The target is a CYTH domain-containing protein from a Gammaproteobacteria bacterium.

Target sequence: MKFTVMERFVLSSILPAEESFATLKLVRKAKENLSFNDIENQKLNIRQDGEQVIWDMQAAIEVDKNAAEVELGDTVTQLVVEALKKLDSEKKLKDEHFSLFEKFCI

Starting nanobody, numbered sequentially along the chain: QLQLVESGGGLVQAGGSLRLSCTASGRTYLMGWFRQGPGKEREFVASISGRRGNTYYADSVKGRFTISRDNAKNTLYLQMNSLKSEDTAVYYCAKQTKGLLFVAYDNPGAYDVWGKGTRVTVSS

Here is the predicted structure of the unmutated complex.
């Protein structure tokens, strides 16, 4: 599955921080596969400001055109579905979750 | 009542300078300047982040324009030097009042409060 720059940030943020060792190993691998390589990082000019992650939208358009397929596996995919459905049930979905909810939960 | 009040626009000769100001009250994350020339889409000029004061510039203005902020006065500035005819536009102050976790600094959609604009005309 291919993801945008925004989706890669959001996916990494919604994956669980507390789980069994076996599950966290899979989550760590998924986060590595979602992370940006050196070329992408240089183009995107990613910076943090407090809790915000800030990047260059014009560069992201080009990065998204060349996005590689990312394999999450069944376990991580189920964790993503569970996280998004929990946000929905608690009425906590934000605009940043919308495209992922469509991809994973519809 | 959230309001952005721009000032400092005007007519200037090519090679000249202007300083734009924008007074903004209330909670602020990113603040920035956008511009719209005749028949063109609104384009990013510069922005500054709320906490660390990181600055970002469009390639077309790098080295000529400087964005800054005075938190005590709640005022955003844009110092525009070495002005060119291509800089002729209506300049809009914008701010982000929602603490979006993931944001692109050059995306107009990241900014939820906008000023009415101040006109800058650069003559040859």
């Amino acid at each position: 599955m291919k993801f945008t720059v925004m989706e890669r940030f959001v996916l990494s943020s919604i994956l669980p921080a507390e789980e069994s060792f076996a599950t966290l190993k899979l989550v760590r691998k998924a986060k590595e596969n979602l992370s940006f390589n050196d070329i992408e990082n240089q183009k995107l000019n990613i910076r943090q400001d407090g809790e915000q992650v800030i990047w260059d939208m014009q560069a992201a358009i080009e990065v998204d055109k060349n996005a590689a397929e990312v394999e999450l596996g069944d376990t991580v995919t189920q964790l993503v579905v569970e996280a998004l459905k929990k946000l929905d049930s608690e009425k906590k979905l934000k605009d940043e979750h919308f495209s992922l909810f469509e991809k994973f939960c519809i | 009542q959230l309001q952005l009040v721009e000032s400092g626009g005007g007519l200037v000769q090519a090679g000249g300078s202007l300083r734009l100001s924008c007074t903004a009250s209330g909670r602020t994350y990113l603040m920035g300047w956008f511009r719209q020339g005749p028949g063109k889409e609104r384009e990013f000029v510069a922005s500054i982040s709320g906490r660390r004061g990181n600055t970002y510039y469009a390639d077309s203005v790098k080295g000529r324009f400087t964005i800054s902020r005075d938190n005590a006065k709640n005022t955003l500035y844009l110092q525009m030097n070495s002005l060119k005819s291509e800089d002729t536009a209506v300049y809009y102050c914008a701010k982000q009042t929602k603490g979006l976790l993931f944001v692109a600094y050059d995306n107009p959609g990241a900014y939820d409060v906008w000023g009415k604009g101040t006109r800058v005309t650069v003559s040859s």

Every structure and outcome described here is a computational prediction, not a measurement.

The first step makes the binder mutation A104S, and the variant ranks far worse than its parent, the starting design. Ala104 rests against the target's Trp55 and Met57, whereas with serine the nanobody cannot be placed reliably on the target. A hydroxyl may be poorly accommodated beside these nonpolar side chains, but without a dependable structure the cause is uncertain. Alanine stays.

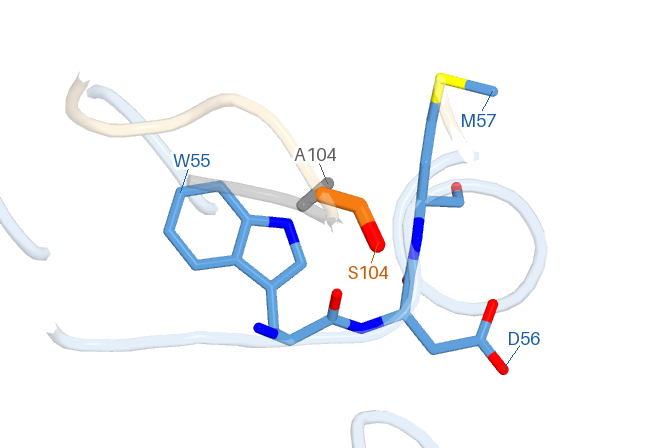
A104S, laid onto the parent's pose near target Trp55, Asp56 and Met57, with the old side chain in gray, the new one in orange and target residues in blue. Each close-up shows one of several predicted models, with close polar atoms joined by dashes; the text counts only contacts that most of the models share.

The next step combines N54I and L101P, and the pair ranks better. Binder Asn54 only grazes the target's Arg47, Gln48 and Asp49, while isoleucine settles against Arg47, whose long side chain offers some nonpolar surface. Proline at 101 gives up leucine's contact with target Glu51 but keeps the main-chain hydrogen bond with target Val53. The backbone of binder Gly50 also gains a bond to target Asp49. Neither mutation can be credited alone, and both pass into the new parent.

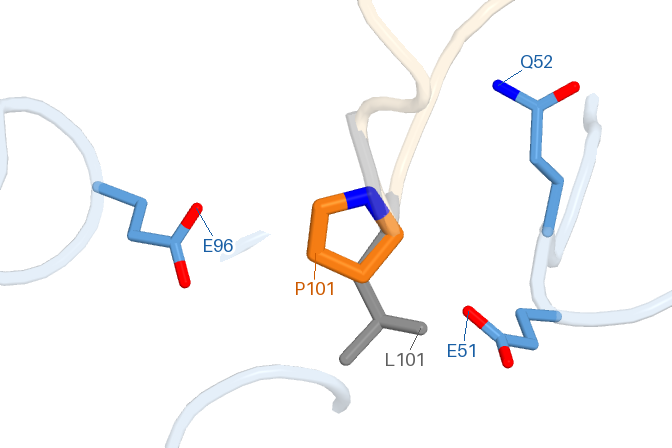
L101P, with target Glu51, Gln52 and Glu96.

With I54Y and Y105L together, the design ranks far worse. Tyrosine at binder position 54 reaches beyond Arg47 to the target's Asp49 and Ile54. At 105, however, the original tyrosine lies along target Ile54, Trp55 and Asp56, pairs backbone to backbone with Trp55 and hydrogen-bonds to Asp56; leucine retains only the Ile54 contact. Binder Tyr56 also shifts from target Ile54 to Asp56, and binder Arg52 loses its bond to the backbone of target Gln48. The losses appear to outweigh the gains, and both mutations are dropped.

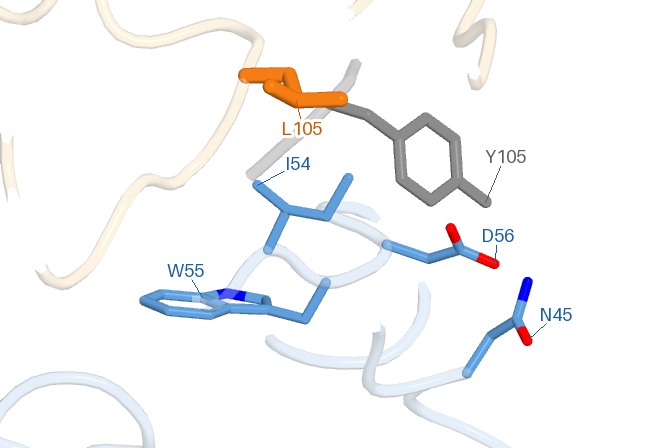
Y105L, with target Asn45, Ile54, Trp55 and Asp56.

G50H leaves the ranking about where it was. Glycine and histidine both bond to target Asp49 through the backbone, and the added ring finds no contact of its own, which probably explains why it matters so little. The parent keeps Gly50.

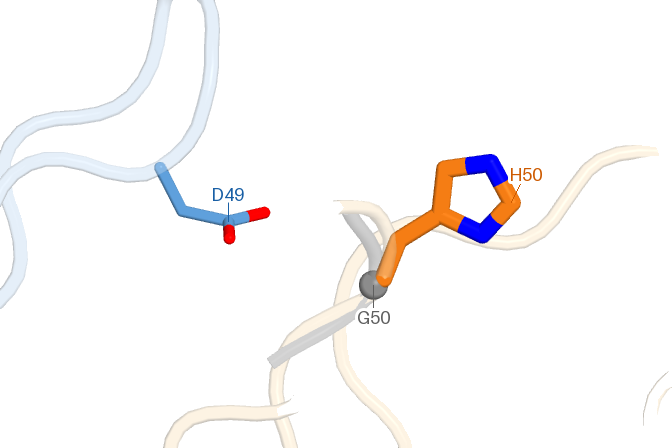
G50H beside target Asp49.

A variant carrying R52G and D106M ranks far worse. In the parent, Arg52 lies against target Asp49 and hydrogen-bonds with it and with Gln48, while Asp106 touches target Asp56 and Met57 and bonds to the backbone of Met57 and Gln58. The variant yields no trustworthy binding arrangement. Glycine removes a side chain and methionine is a poor hydrogen-bond partner, so either or both could be responsible. Neither is kept.

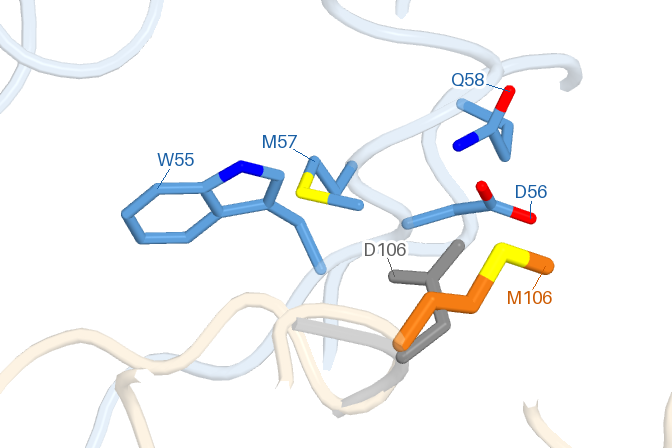
D106M, laid onto the parent's pose near target Trp55, Asp56, Met57 and Gln58.

D106N, made alone, ranks better. Binder Asp106 holds a negative charge close to that of target Asp56. Asparagine has nearly the same shape but is neutral and can donate a hydrogen bond, and it now forms one with Asp56. It keeps the contact with target Met57 and the bond to its backbone, though the bond to Gln58 goes. The likely benefit is that a repulsion becomes an attraction. This variant becomes the parent.

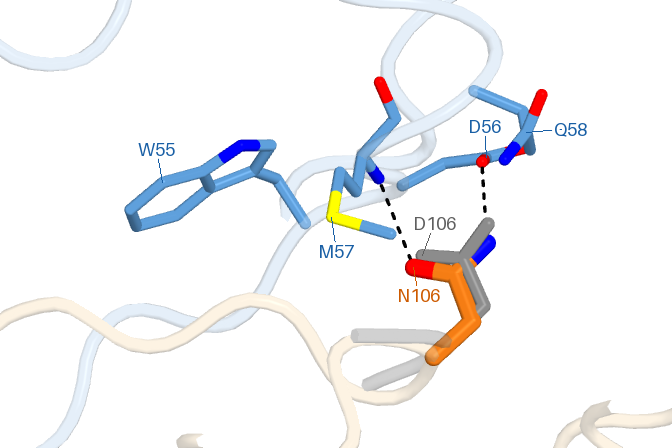
D106N, with target Trp55, Asp56, Met57 and Gln58.

When Y105L is made by itself, the design ranks far worse. The parent's Tyr105 spans target Ile54, Trp55 and Asp56, and with leucine there the complex is no longer predicted with confidence. Leucine offers neither a broad ring nor a hydroxyl, and either might be needed. This mutation could therefore be enough to explain the earlier result with I54Y. Tyr105 is retained.

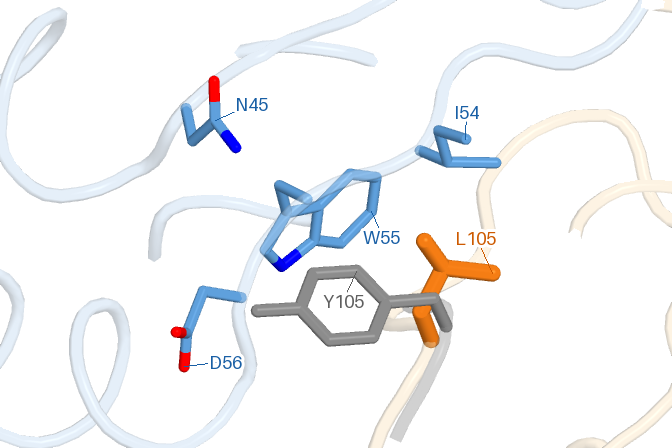
Y105L as a single mutation, near target Asn45, Ile54, Trp55 and Asp56.

The step pairing L30M with I54T ranks worse. Methionine at 30 makes fuller contact with the target's Ile54 than leucine does. Threonine at binder position 54, though, loses the contact with target Arg47 and finds no lasting replacement, and binder Val103 slips off target Ile54. A smaller, more polar residue may cover Arg47 less well, although the two mutations are not separated here. The parent is unchanged.

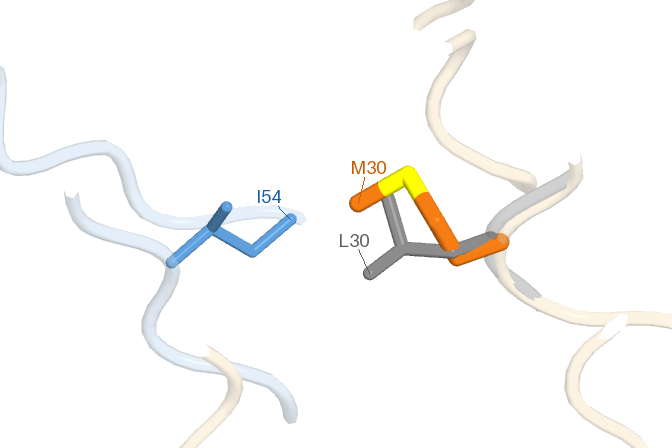
L30M beside target Ile54.

R52K and P101L together rank about level with the parent. Lysine reproduces arginine's interactions with target Gln48 and Asp49, without the close approach to the like charge of target Arg47. Leucine regains the contact with target Glu51 and preserves the backbone bond with Val53. Unless opposing effects cancel, both positions tolerate these exchanges, which hints that proline was not the main source of the earlier gain. Arg52 and Pro101 remain.

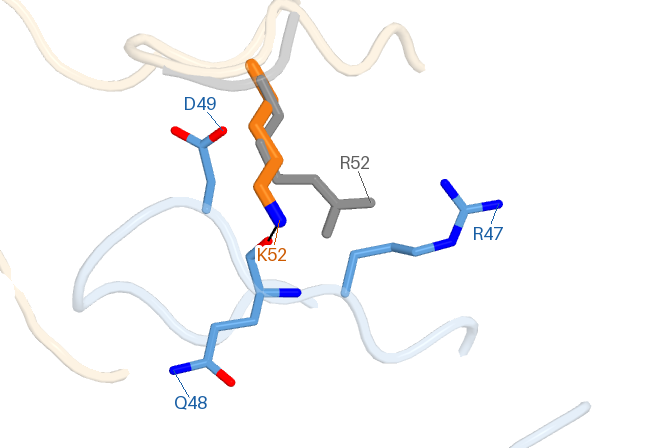
R52K, with target Arg47, Gln48 and Asp49.

The mutation A104I ranks worse. Isoleucine touches target Trp55 and Met57 just as alanine does, and binder Asn106 even gains a hydrogen bond to target Gln58, so the contacts do not explain the decline. Branching next to the backbone may fit awkwardly here. The parent keeps alanine.

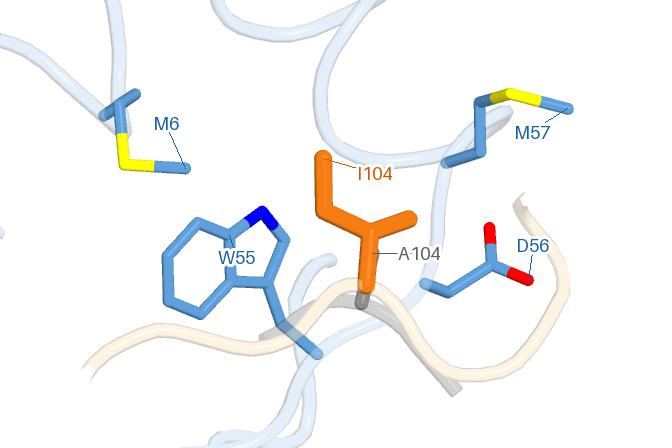
A104I, with target Met6, Trp55, Asp56 and Met57.

After Y29F, the design ranks much the same. Both rings lean on target Gln52, suggesting that the tyrosine hydroxyl contributes little at this position. The mutation is not carried forward.

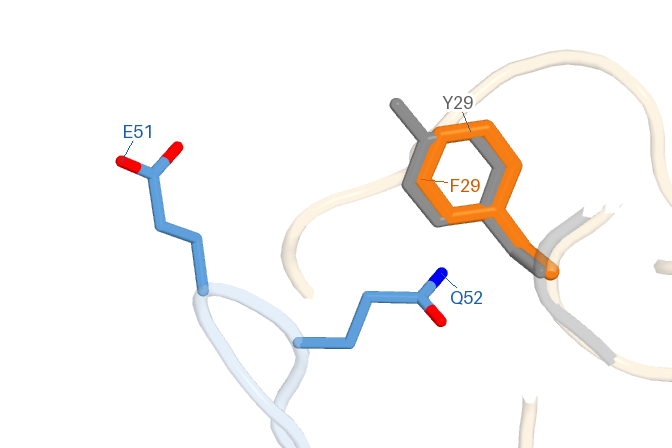
Y29F near target Glu51 and Gln52.

Introducing S49F with R52H gives a design that ranks far worse. Binder Ser49 hydrogen-bonds to target Asp49; phenylalanine cannot, although it touches target Asp49, Gln52 and Ile54. Histidine at 52 keeps none of arginine's interactions with target Gln48 and Asp49. The disturbance spreads, as binder Gly50 loses its bond to Asp49 and binder Ile54 leaves target Arg47. New nonpolar contact seems a poor substitute for the polar network around the aspartate, whichever mutation is more to blame. Both are discarded.

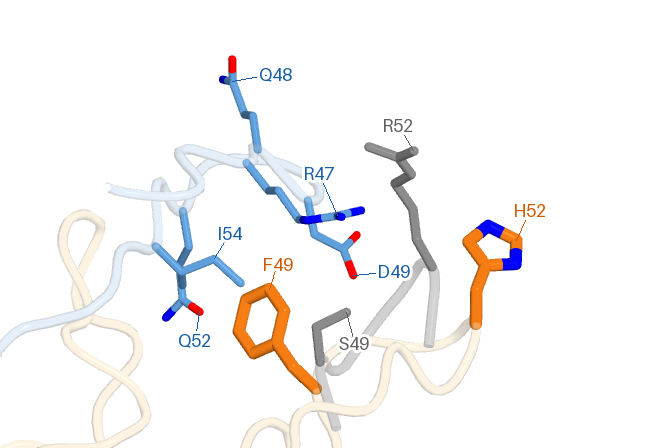
S49F and R52H, with target Arg47, Gln48, Asp49, Gln52 and Ile54.

A104N ranks on a par with the parent. Asparagine maintains the contacts with target Trp55 and Met57 and adds a hydrogen bond to the Trp55 backbone, while binder Val103 loses contact with target Ile54. Gain and loss may balance. Since asparagine is both larger and more polar than alanine, neither size nor polarity alone accounts for the isoleucine and serine results. Ala104 stays.

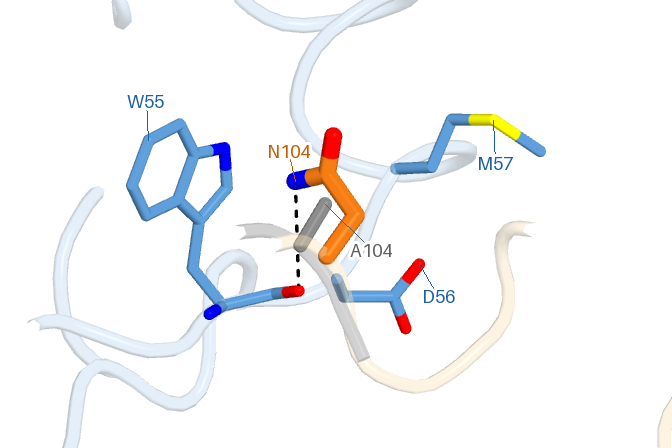
A104N, with target Trp55, Asp56 and Met57.

With R51T, the ranking is essentially unchanged. Threonine keeps the backbone bond that Arg51 makes to target Asp49 and adds another hydrogen bond to the same residue. An extra bond need not help, perhaps because the groups forming it must give up bonds to water. The parent retains Arg51.

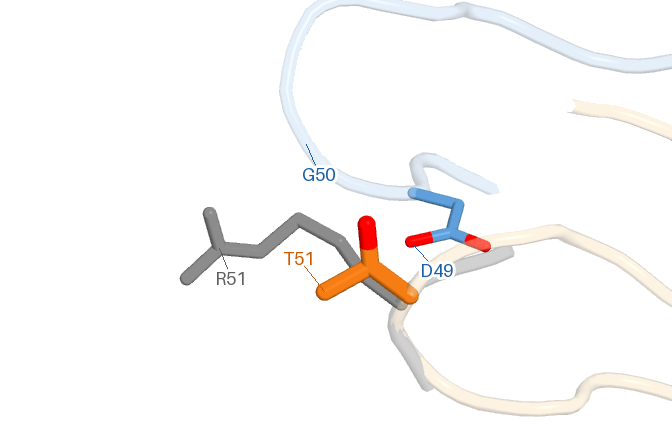
R51T near target Asp49 and Gly50.

At the same position, R51L ranks far worse. The backbone bond survives and leucine now presses against target Asp49, while elsewhere binder Phe102 loses contact with target Trp55. Because threonine is tolerated, loss of the positive charge is an unlikely explanation. More plausibly, a nonpolar side chain is a poor neighbour for the carboxylate and shifts how the nanobody sits. The mutation is dropped.

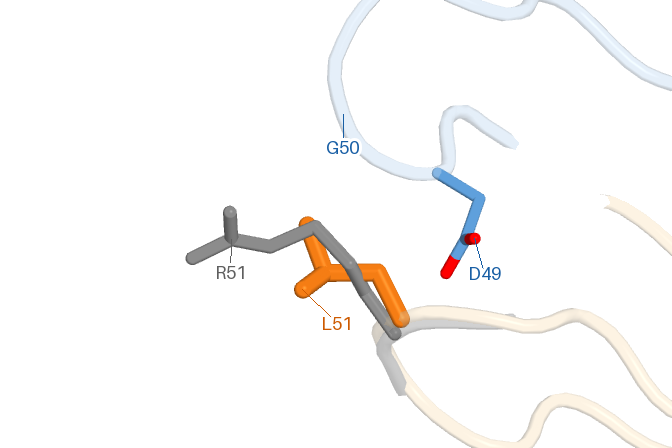
R51L near target Asp49 and Gly50.

The V103T variant ranks better. Binder Val103 pairs its backbone with those of target Val53 and Trp55, and it also touches target Ile54. Threonine preserves the pairing but loses that contact, so the contacts alone do not account for the gain. One possibility is that threonine keeps valine's preference for an extended strand while suiting a partly exposed position better. The mutation is kept.

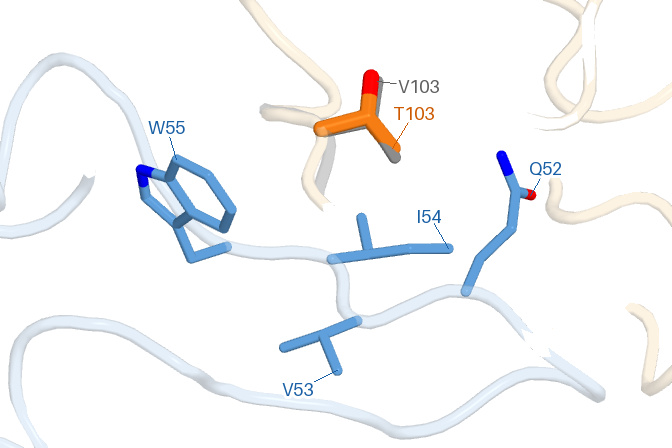
V103T, with target Gln52, Val53, Ile54 and Trp55.

The best design overall thus carries N54I, L101P, V103T and D106N. It ranks far better than the starting nanobody, and its interface is predicted with moderate confidence.

Final sequence: QLQLVESGGGLVQAGGSLRLSCTASGRTYLMGWFRQGPGKEREFVASISGRRGITYYADSVKGRFTISRDNAKNTLYLQMNSLKSEDTAVYYCAKQTKGLPFTAYNNPGAYDVWGKGTRVTVSS

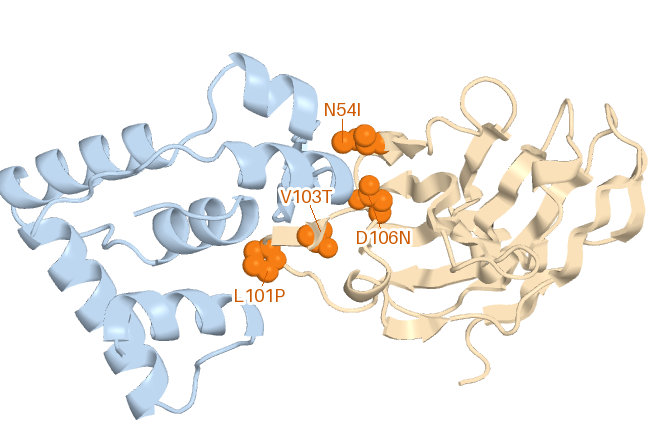
The whole final complex, with the target in pale blue, the binder in pale orange and the side chains that differ from the start as orange spheres.

Against this target, the predictions favor a binder whose residues 101, 103 and 105 pair their backbone with the target strand at Val53 and Trp55. Proline or leucine appears acceptable at 101, threonine is preferred to valine at 103, and tyrosine is strongly preferred to leucine at 105. Binder Phe102, never varied, nestles among target Met6, Phe9, Val10, Ser13, Val53 and Trp55, which suggests keeping a large nonpolar ring there. Position 104 does best with alanine or asparagine, and 106 with a neutral hydrogen-bonding partner for target Asp56.

Around target Asp49, the predictions favor an intact polar network from binder residues 49 to 52, with serine at 49, arginine or threonine at 51, and arginine or lysine at 52. Isoleucine at binder position 54 adds contact with target Arg47. The choices expected to weaken binding are a negative charge beside target Asp56, bulky nonpolar groups against target Asp49, serine or isoleucine at 104, and leucine in place of Tyr105.